User: The target is an EthD domain-containing protein from Rhodococcus, with this sequence: MHTLMVLYGRPDDHDAFRAYYRDTHLPIARKLPGVRAIRHTVDIAAAEGPTPFAAIFEADFDSAEEMFAALASPEGAAAQADVPHFATGGVQILHFEPTST

The starting design is a 93-residue minibinder: GRRLLETGNYKALINVVDEELIPESLVERIEELVYEGKLKEIEELAEKFAKEKGFTFVLFPFALYYKGWKYIQMAIFDKEDEPILGIIIAEKQ

How does it sit on the target?

Reply: Its strands and loops cover a helical stretch of the target, from Ala64 to Ala81, and a neighboring strand. The target's Phe68 is surrounded by binder Leu64, Tyr66, Tyr71 and Ile88, while its Pro74 meets binder Val17 and Pro83. Binder Gln73 rests against target Leu71 and hydrogen bonds to target Gln80. Along the target's strand, binder Phe62 covers Val91 and Ile93, binder Tyr65 makes a backbone hydrogen bond to His95, and binder Tyr66 and Lys67 make polar contacts with Glu97.

All structures and outcomes here are computed predictions, so real binding may differ.

User: With that design as the template, what does Q73V do?

Reply: Q73V is predicted to destabilize the complex. Gln73, on the binder's fifth strand, reaches both Leu71 and Gln80 of the target. Valine is shorter and its side chain cannot hydrogen bond, which may explain the loss, though its placement is too uncertain to assign contacts.

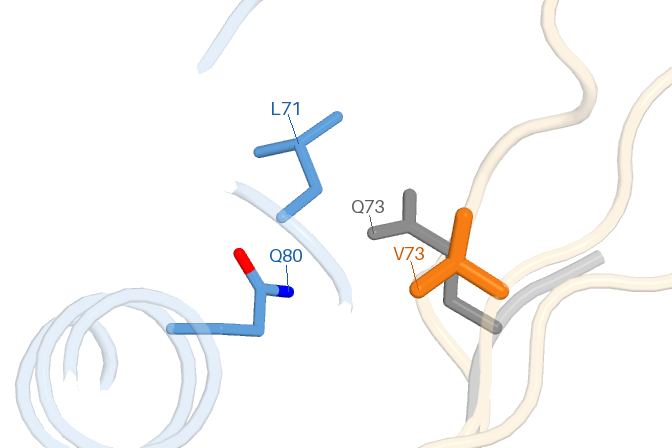
Q73V beside target Leu71 and Gln80, with the old side chain in gray, the new one in orange and target residues in blue. In every panel, a dashed line is a polar contact in that particular model; the text goes by what most predictions agree on, which may be fewer bonds.

User: What about F60Q?

Reply: With F60Q, computed binding stays about the same. The binder's loop phenylalanine lies against target Ala77, Gln80 and Ala81, whereas glutamine only grazes Gln80. Elsewhere, binder Leu64 picks up target Ile93. Either the ring contributes little or that contact compensates.

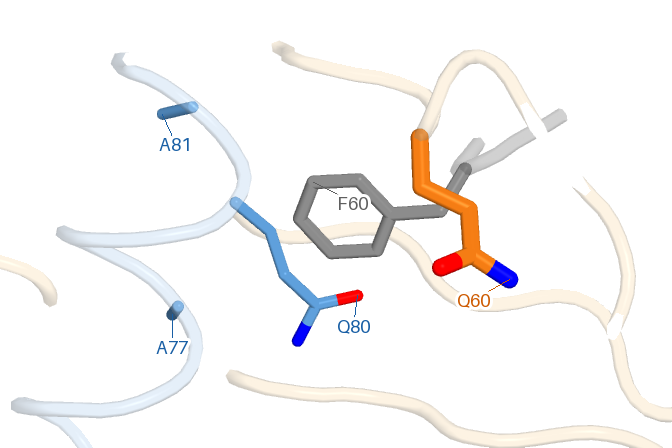
F60Q with target Ala77, Gln80 and Ala81.

User: And Q73F?

Reply: Q73F is about as likely to bind as the template, by the model. The hydrogen bond to target Gln80 goes, but the ring keeps target Leu71 and adds Phe68. Extra hydrophobic packing seems to offset the missing polar contact.

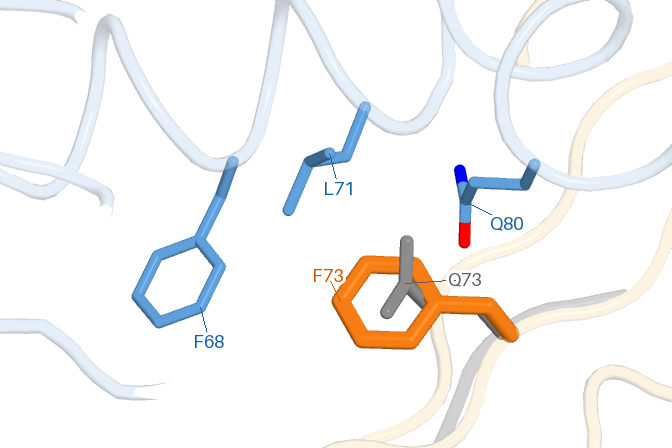
Q73F with target Phe68, Leu71 and Gln80.

User: What happens with K40E?

Reply: K40E leaves predicted stability essentially unchanged. The position is on the binder's second helix, where neither lysine nor glutamate makes lasting contact with the target, so the reversed charge probably goes unfelt at the interface.

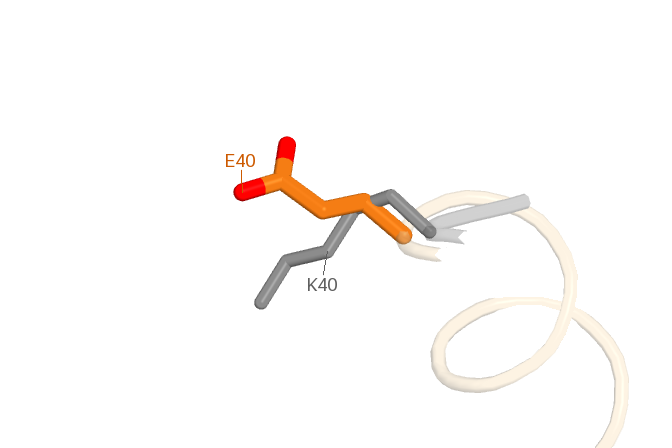
K40E on the binder, with no target residue close enough to draw.

User: How does Y65A fare?

Reply: Computed binding holds level with Y65A. This residue on the binder's fourth strand bonds to target His95 through its backbone, and alanine does the same, suggesting that the ring is dispensable. Binder Leu64 also gains contact with target Ile93.

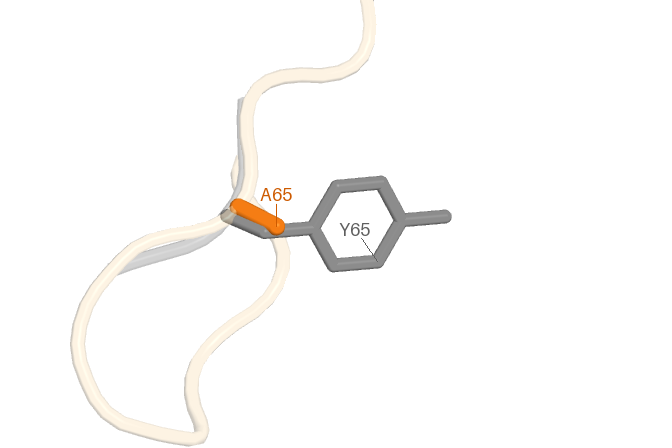
A close-up of Y65A on the binder.

User: What does V17I do?

Reply: The V17I variant is a comparable predicted binder. Both side chains lean on target Pro74 from a binder loop, and isoleucine's extra carbon finds no new partner.

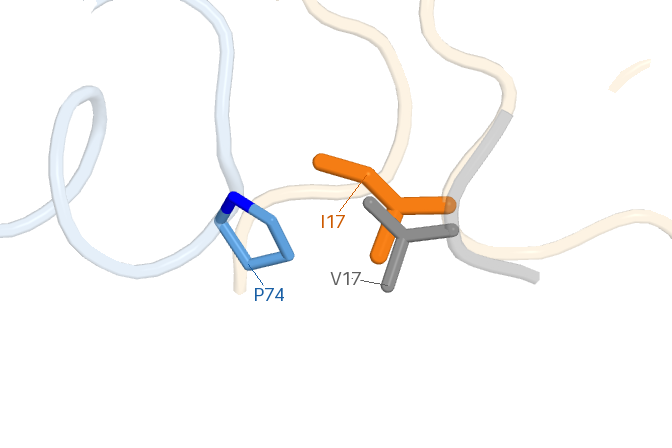
V17I next to target Pro74.

User: And Y71V?

Reply: Y71V is predicted to leave the complex about as stable as before. From the binder's fifth strand, valine still touches target Phe68 as tyrosine does, so a small hydrophobic side chain appears sufficient.

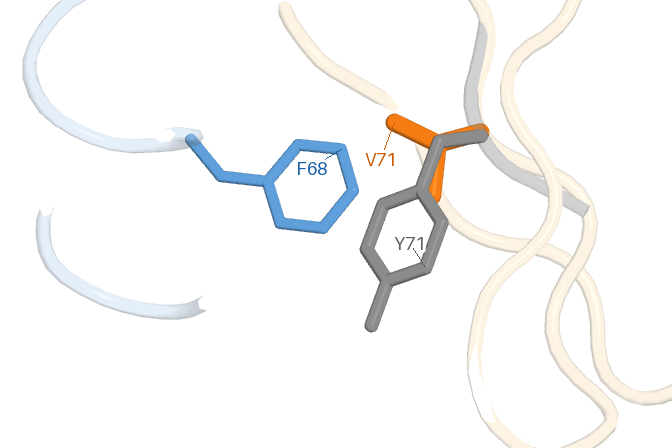
Y71V next to target Phe68.

User: How about L64F?

Reply: L64F makes no appreciable difference to computed binding. Leucine, on the binder's fourth strand, contacts target Phe68, and phenylalanine extends that to Leu71, Ile93 and His95. There seems to be room for a ring, but touching more residues brings no predicted advantage.

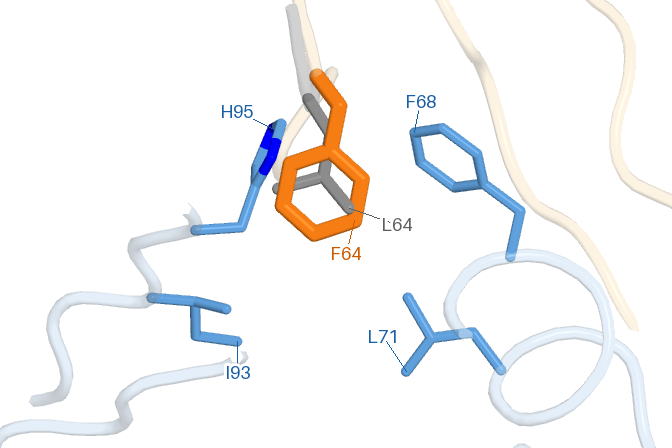
L64F among target Phe68, Leu71, Ile93 and His95.

User: What does Q73K do?

Reply: Q73K makes a far poorer predicted binder. Lysine has no reliable modelled position to compare with glutamine's contacts at target Leu71 and Gln80. One plausible cause is the cost of burying a charge in a largely hydrophobic spot that accepts neutral glutamine or phenylalanine. The starting design remains the template.

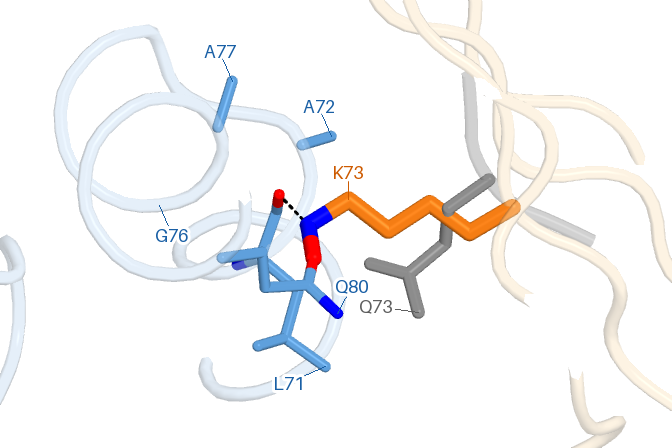
Q73K with target Leu71, Ala72, Gly76, Ala77 and Gln80.

User: What about I88M?

Reply: With I88M, computed binding goes up sharply. Isoleucine, on the binder's sixth strand, touches target Phe68 and Ala72. Methionine keeps both and also reaches Leu71, while binder Leu64 gains target Ile93. The longer, unbranched side chain probably fits more closely against this hydrophobic face of the helix. This variant becomes the template.

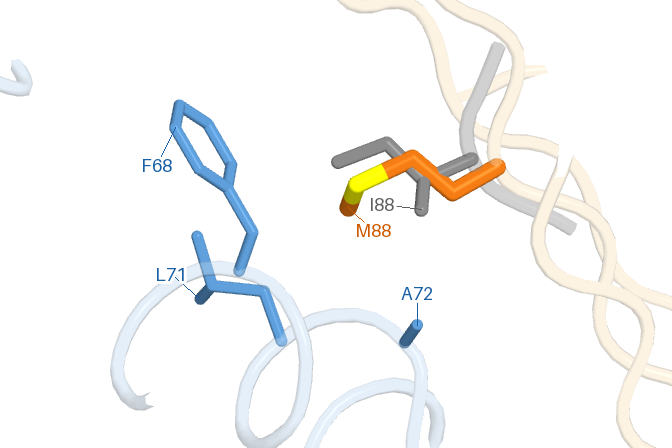
I88M against target Phe68, Leu71 and Ala72.

User: And L13I on that template?

Reply: L13I is predicted to stabilize the complex. In this template, leucine on the binder's second strand contacts target Ala72, and so does isoleucine, so the contacts do not explain the gain. The mutation is carried forward alongside I88M.

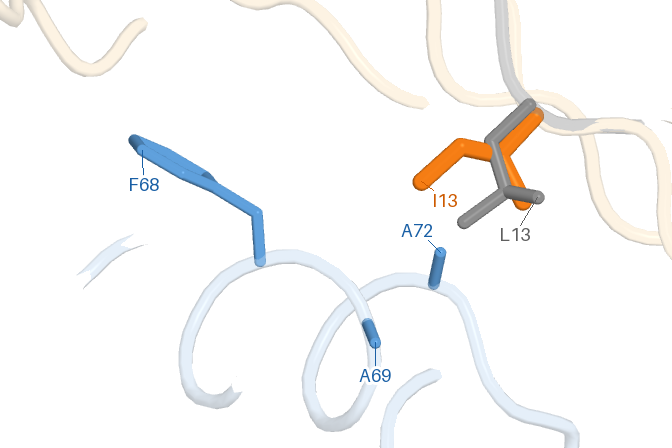
L13I near target Phe68, Ala69 and Ala72.

User: How does L64V fare?

Reply: L64V is much less likely to bind, by the model. Binder Leu64 now touches target Phe68, Ile93 and His95. Valine loses Ile93, and binder Met88 also loses target Leu71. Since phenylalanine is tolerated in the starting design, position 64 appears to need at least leucine's reach, perhaps partly to support the neighboring packing.

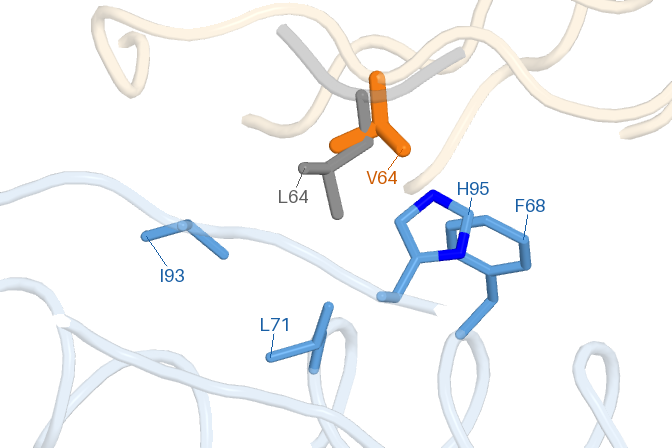
L64V with target Phe68, Leu71, Ile93 and His95.

User: What happens with Q73T?

Reply: Computed binding goes down steeply with Q73T. In the current template, binder Gln73 hydrogen bonds to target Gln80 and to the backbone of target Leu71, while threonine only brushes those residues. Polarity alone seems insufficient: like valine, threonine is short and branches near the backbone, and it probably cannot span the gap.

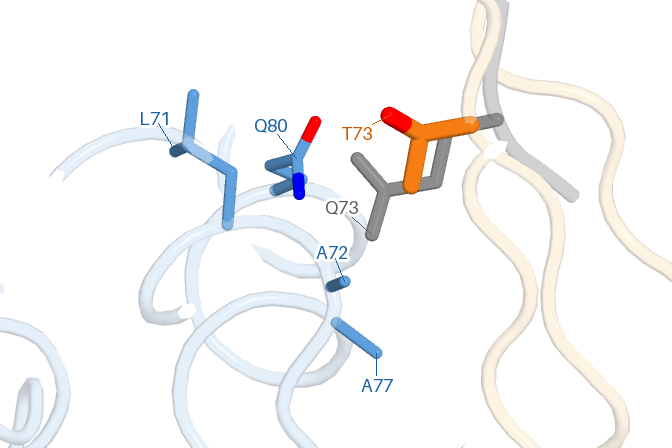
Q73T with target Leu71, Ala72, Ala77 and Gln80.

User: And R2M?

Reply: R2M gives a poorer predicted binder. Arginine, on the binder's first strand, makes only glancing contact with target Ala69, and methionine has no consistent partner. So small a change in contacts does not account for the result. The template keeps Arg2.

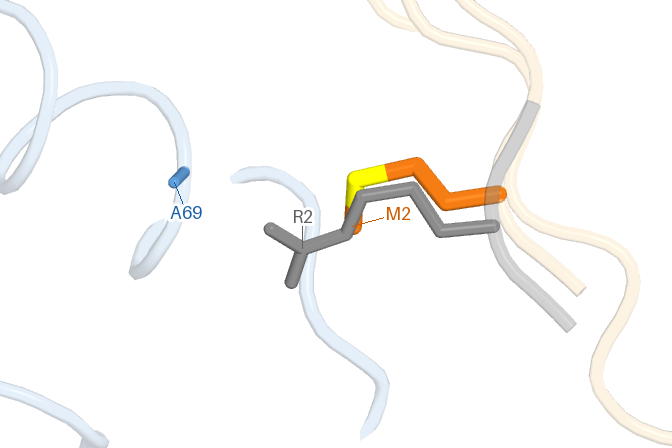
R2M near target Ala69.

User: What does G86P do?

Reply: G86P makes the design more likely to bind, by the model. Glycine, on the binder's sixth strand, has no persistent target contact, whereas proline nestles against target Ser73, Pro74 and Ala77. Binder Gln73 also gains packing against target Leu71. The ring probably fills an empty space, and it may stiffen the backbone too. G86P joins I88M and L13I in the template.

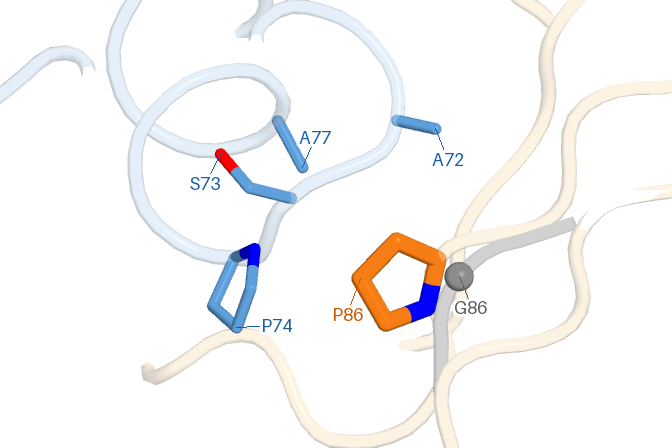
G86P beside target Ala72, Ser73, Pro74 and Ala77.

User: How about F62N?

Reply: Predicted stability is about the same with F62N. The binder's loop phenylalanine covers target Val91 and Ile93, and asparagine retains only Ile93. Covering Val91 therefore seems to matter little. The template is unchanged.

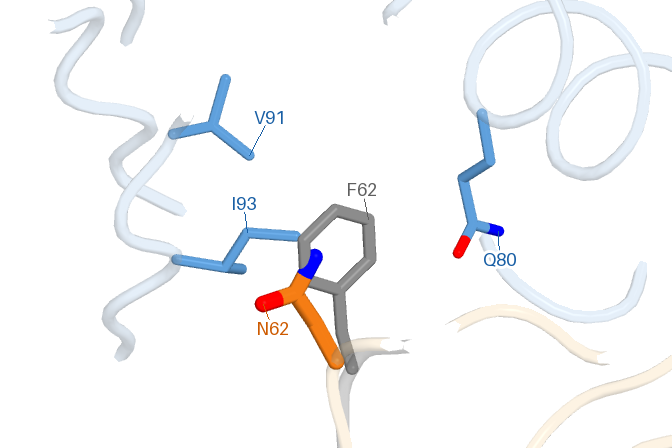
F62N with target Gln80, Val91 and Ile93.

User: And P83K?

Reply: P83K is predicted to destabilize the complex severely. Proline, in a binder loop, rests on target Pro74. Lysine keeps that contact and adds target Ala78, and binder Leu64 gains target His95, so the contacts offer no explanation. Proline may hold the loop in shape, or a charge may be unwelcome on this mostly nonpolar patch.

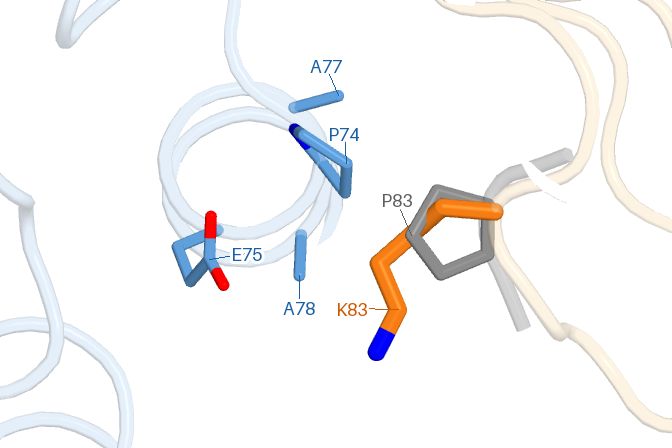
P83K with target Pro74, Glu75, Ala77 and Ala78.

User: What about Y66F?

Reply: Y66F leaves computed binding roughly where it is. On the binder's fourth strand, either ring lies against target His2, Ala64, Phe68 and His95. The starting design's hydrogen bond from Tyr66 to target Glu97 is already absent in this template, so the hydroxyl appears to add little. The mutation is not carried forward.

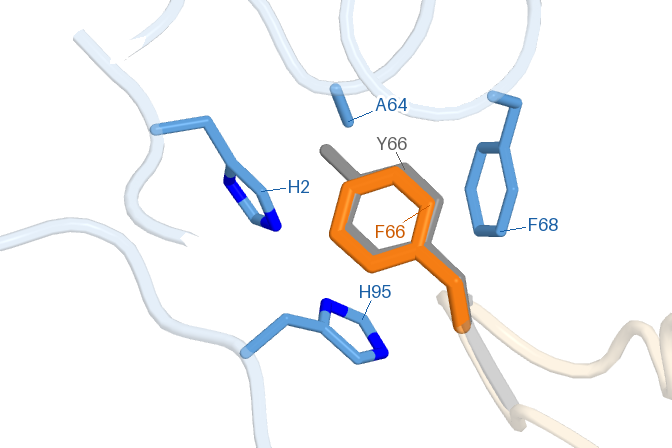
Y66F among target His2, Ala64, Phe68 and His95.

User: Which design is the best overall?

Reply: The variant combining L13I, G86P and I88M is a far better predicted binder than the start, and its interface is modelled with confidence. Its sequence is: GRRLLETGNYKAIINVVDEELIPESLVERIEELVYEGKLKEIEELAEKFAKEKGFTFVLFPFALYYKGWKYIQMAIFDKEDEPILPIMIAEKQ

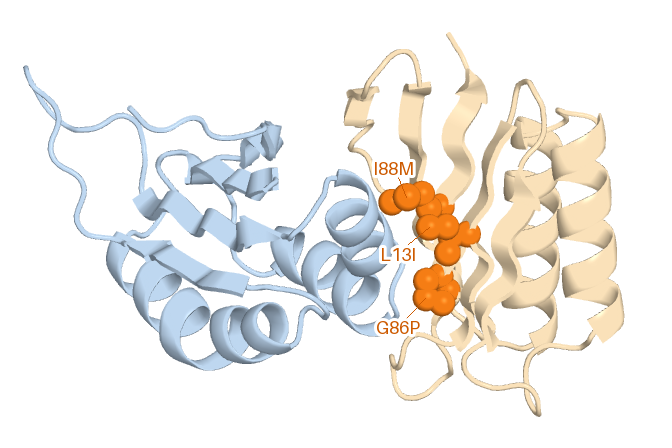
The whole final complex, with the target in pale blue, the binder in pale orange and the side chains that differ from the start as orange spheres.

User: What does this target want from a binder?

Reply: The predictions favor close, mostly hydrophobic packing along the target's Phe68, Leu71, Ala72, Pro74 and Ala77, continuing onto Ile93 and His95. On the binder, that means methionine at 88, which gives the largest predicted gain, along with proline at 86 and isoleucine at 13. Position 64 suits a large hydrophobic side chain, leucine or phenylalanine. Position 73 suits an uncharged one with reach: glutamine for hydrogen bonds or, at least in the starting design, phenylalanine for packing. Pro83 and Arg2 are also favored over the replacements tried, although their contacts do not show why.

Other binder positions are more forgiving. Position 65 bonds through its backbone, 66 accepts tyrosine or phenylalanine, and single mutations at 17, 40, 60, 62 and 71 hardly move computed binding, which does not establish that they could all be made together.

The predictions argue against short, branched side chains at binder positions 64 and 73, and against lysine at 73 or 83.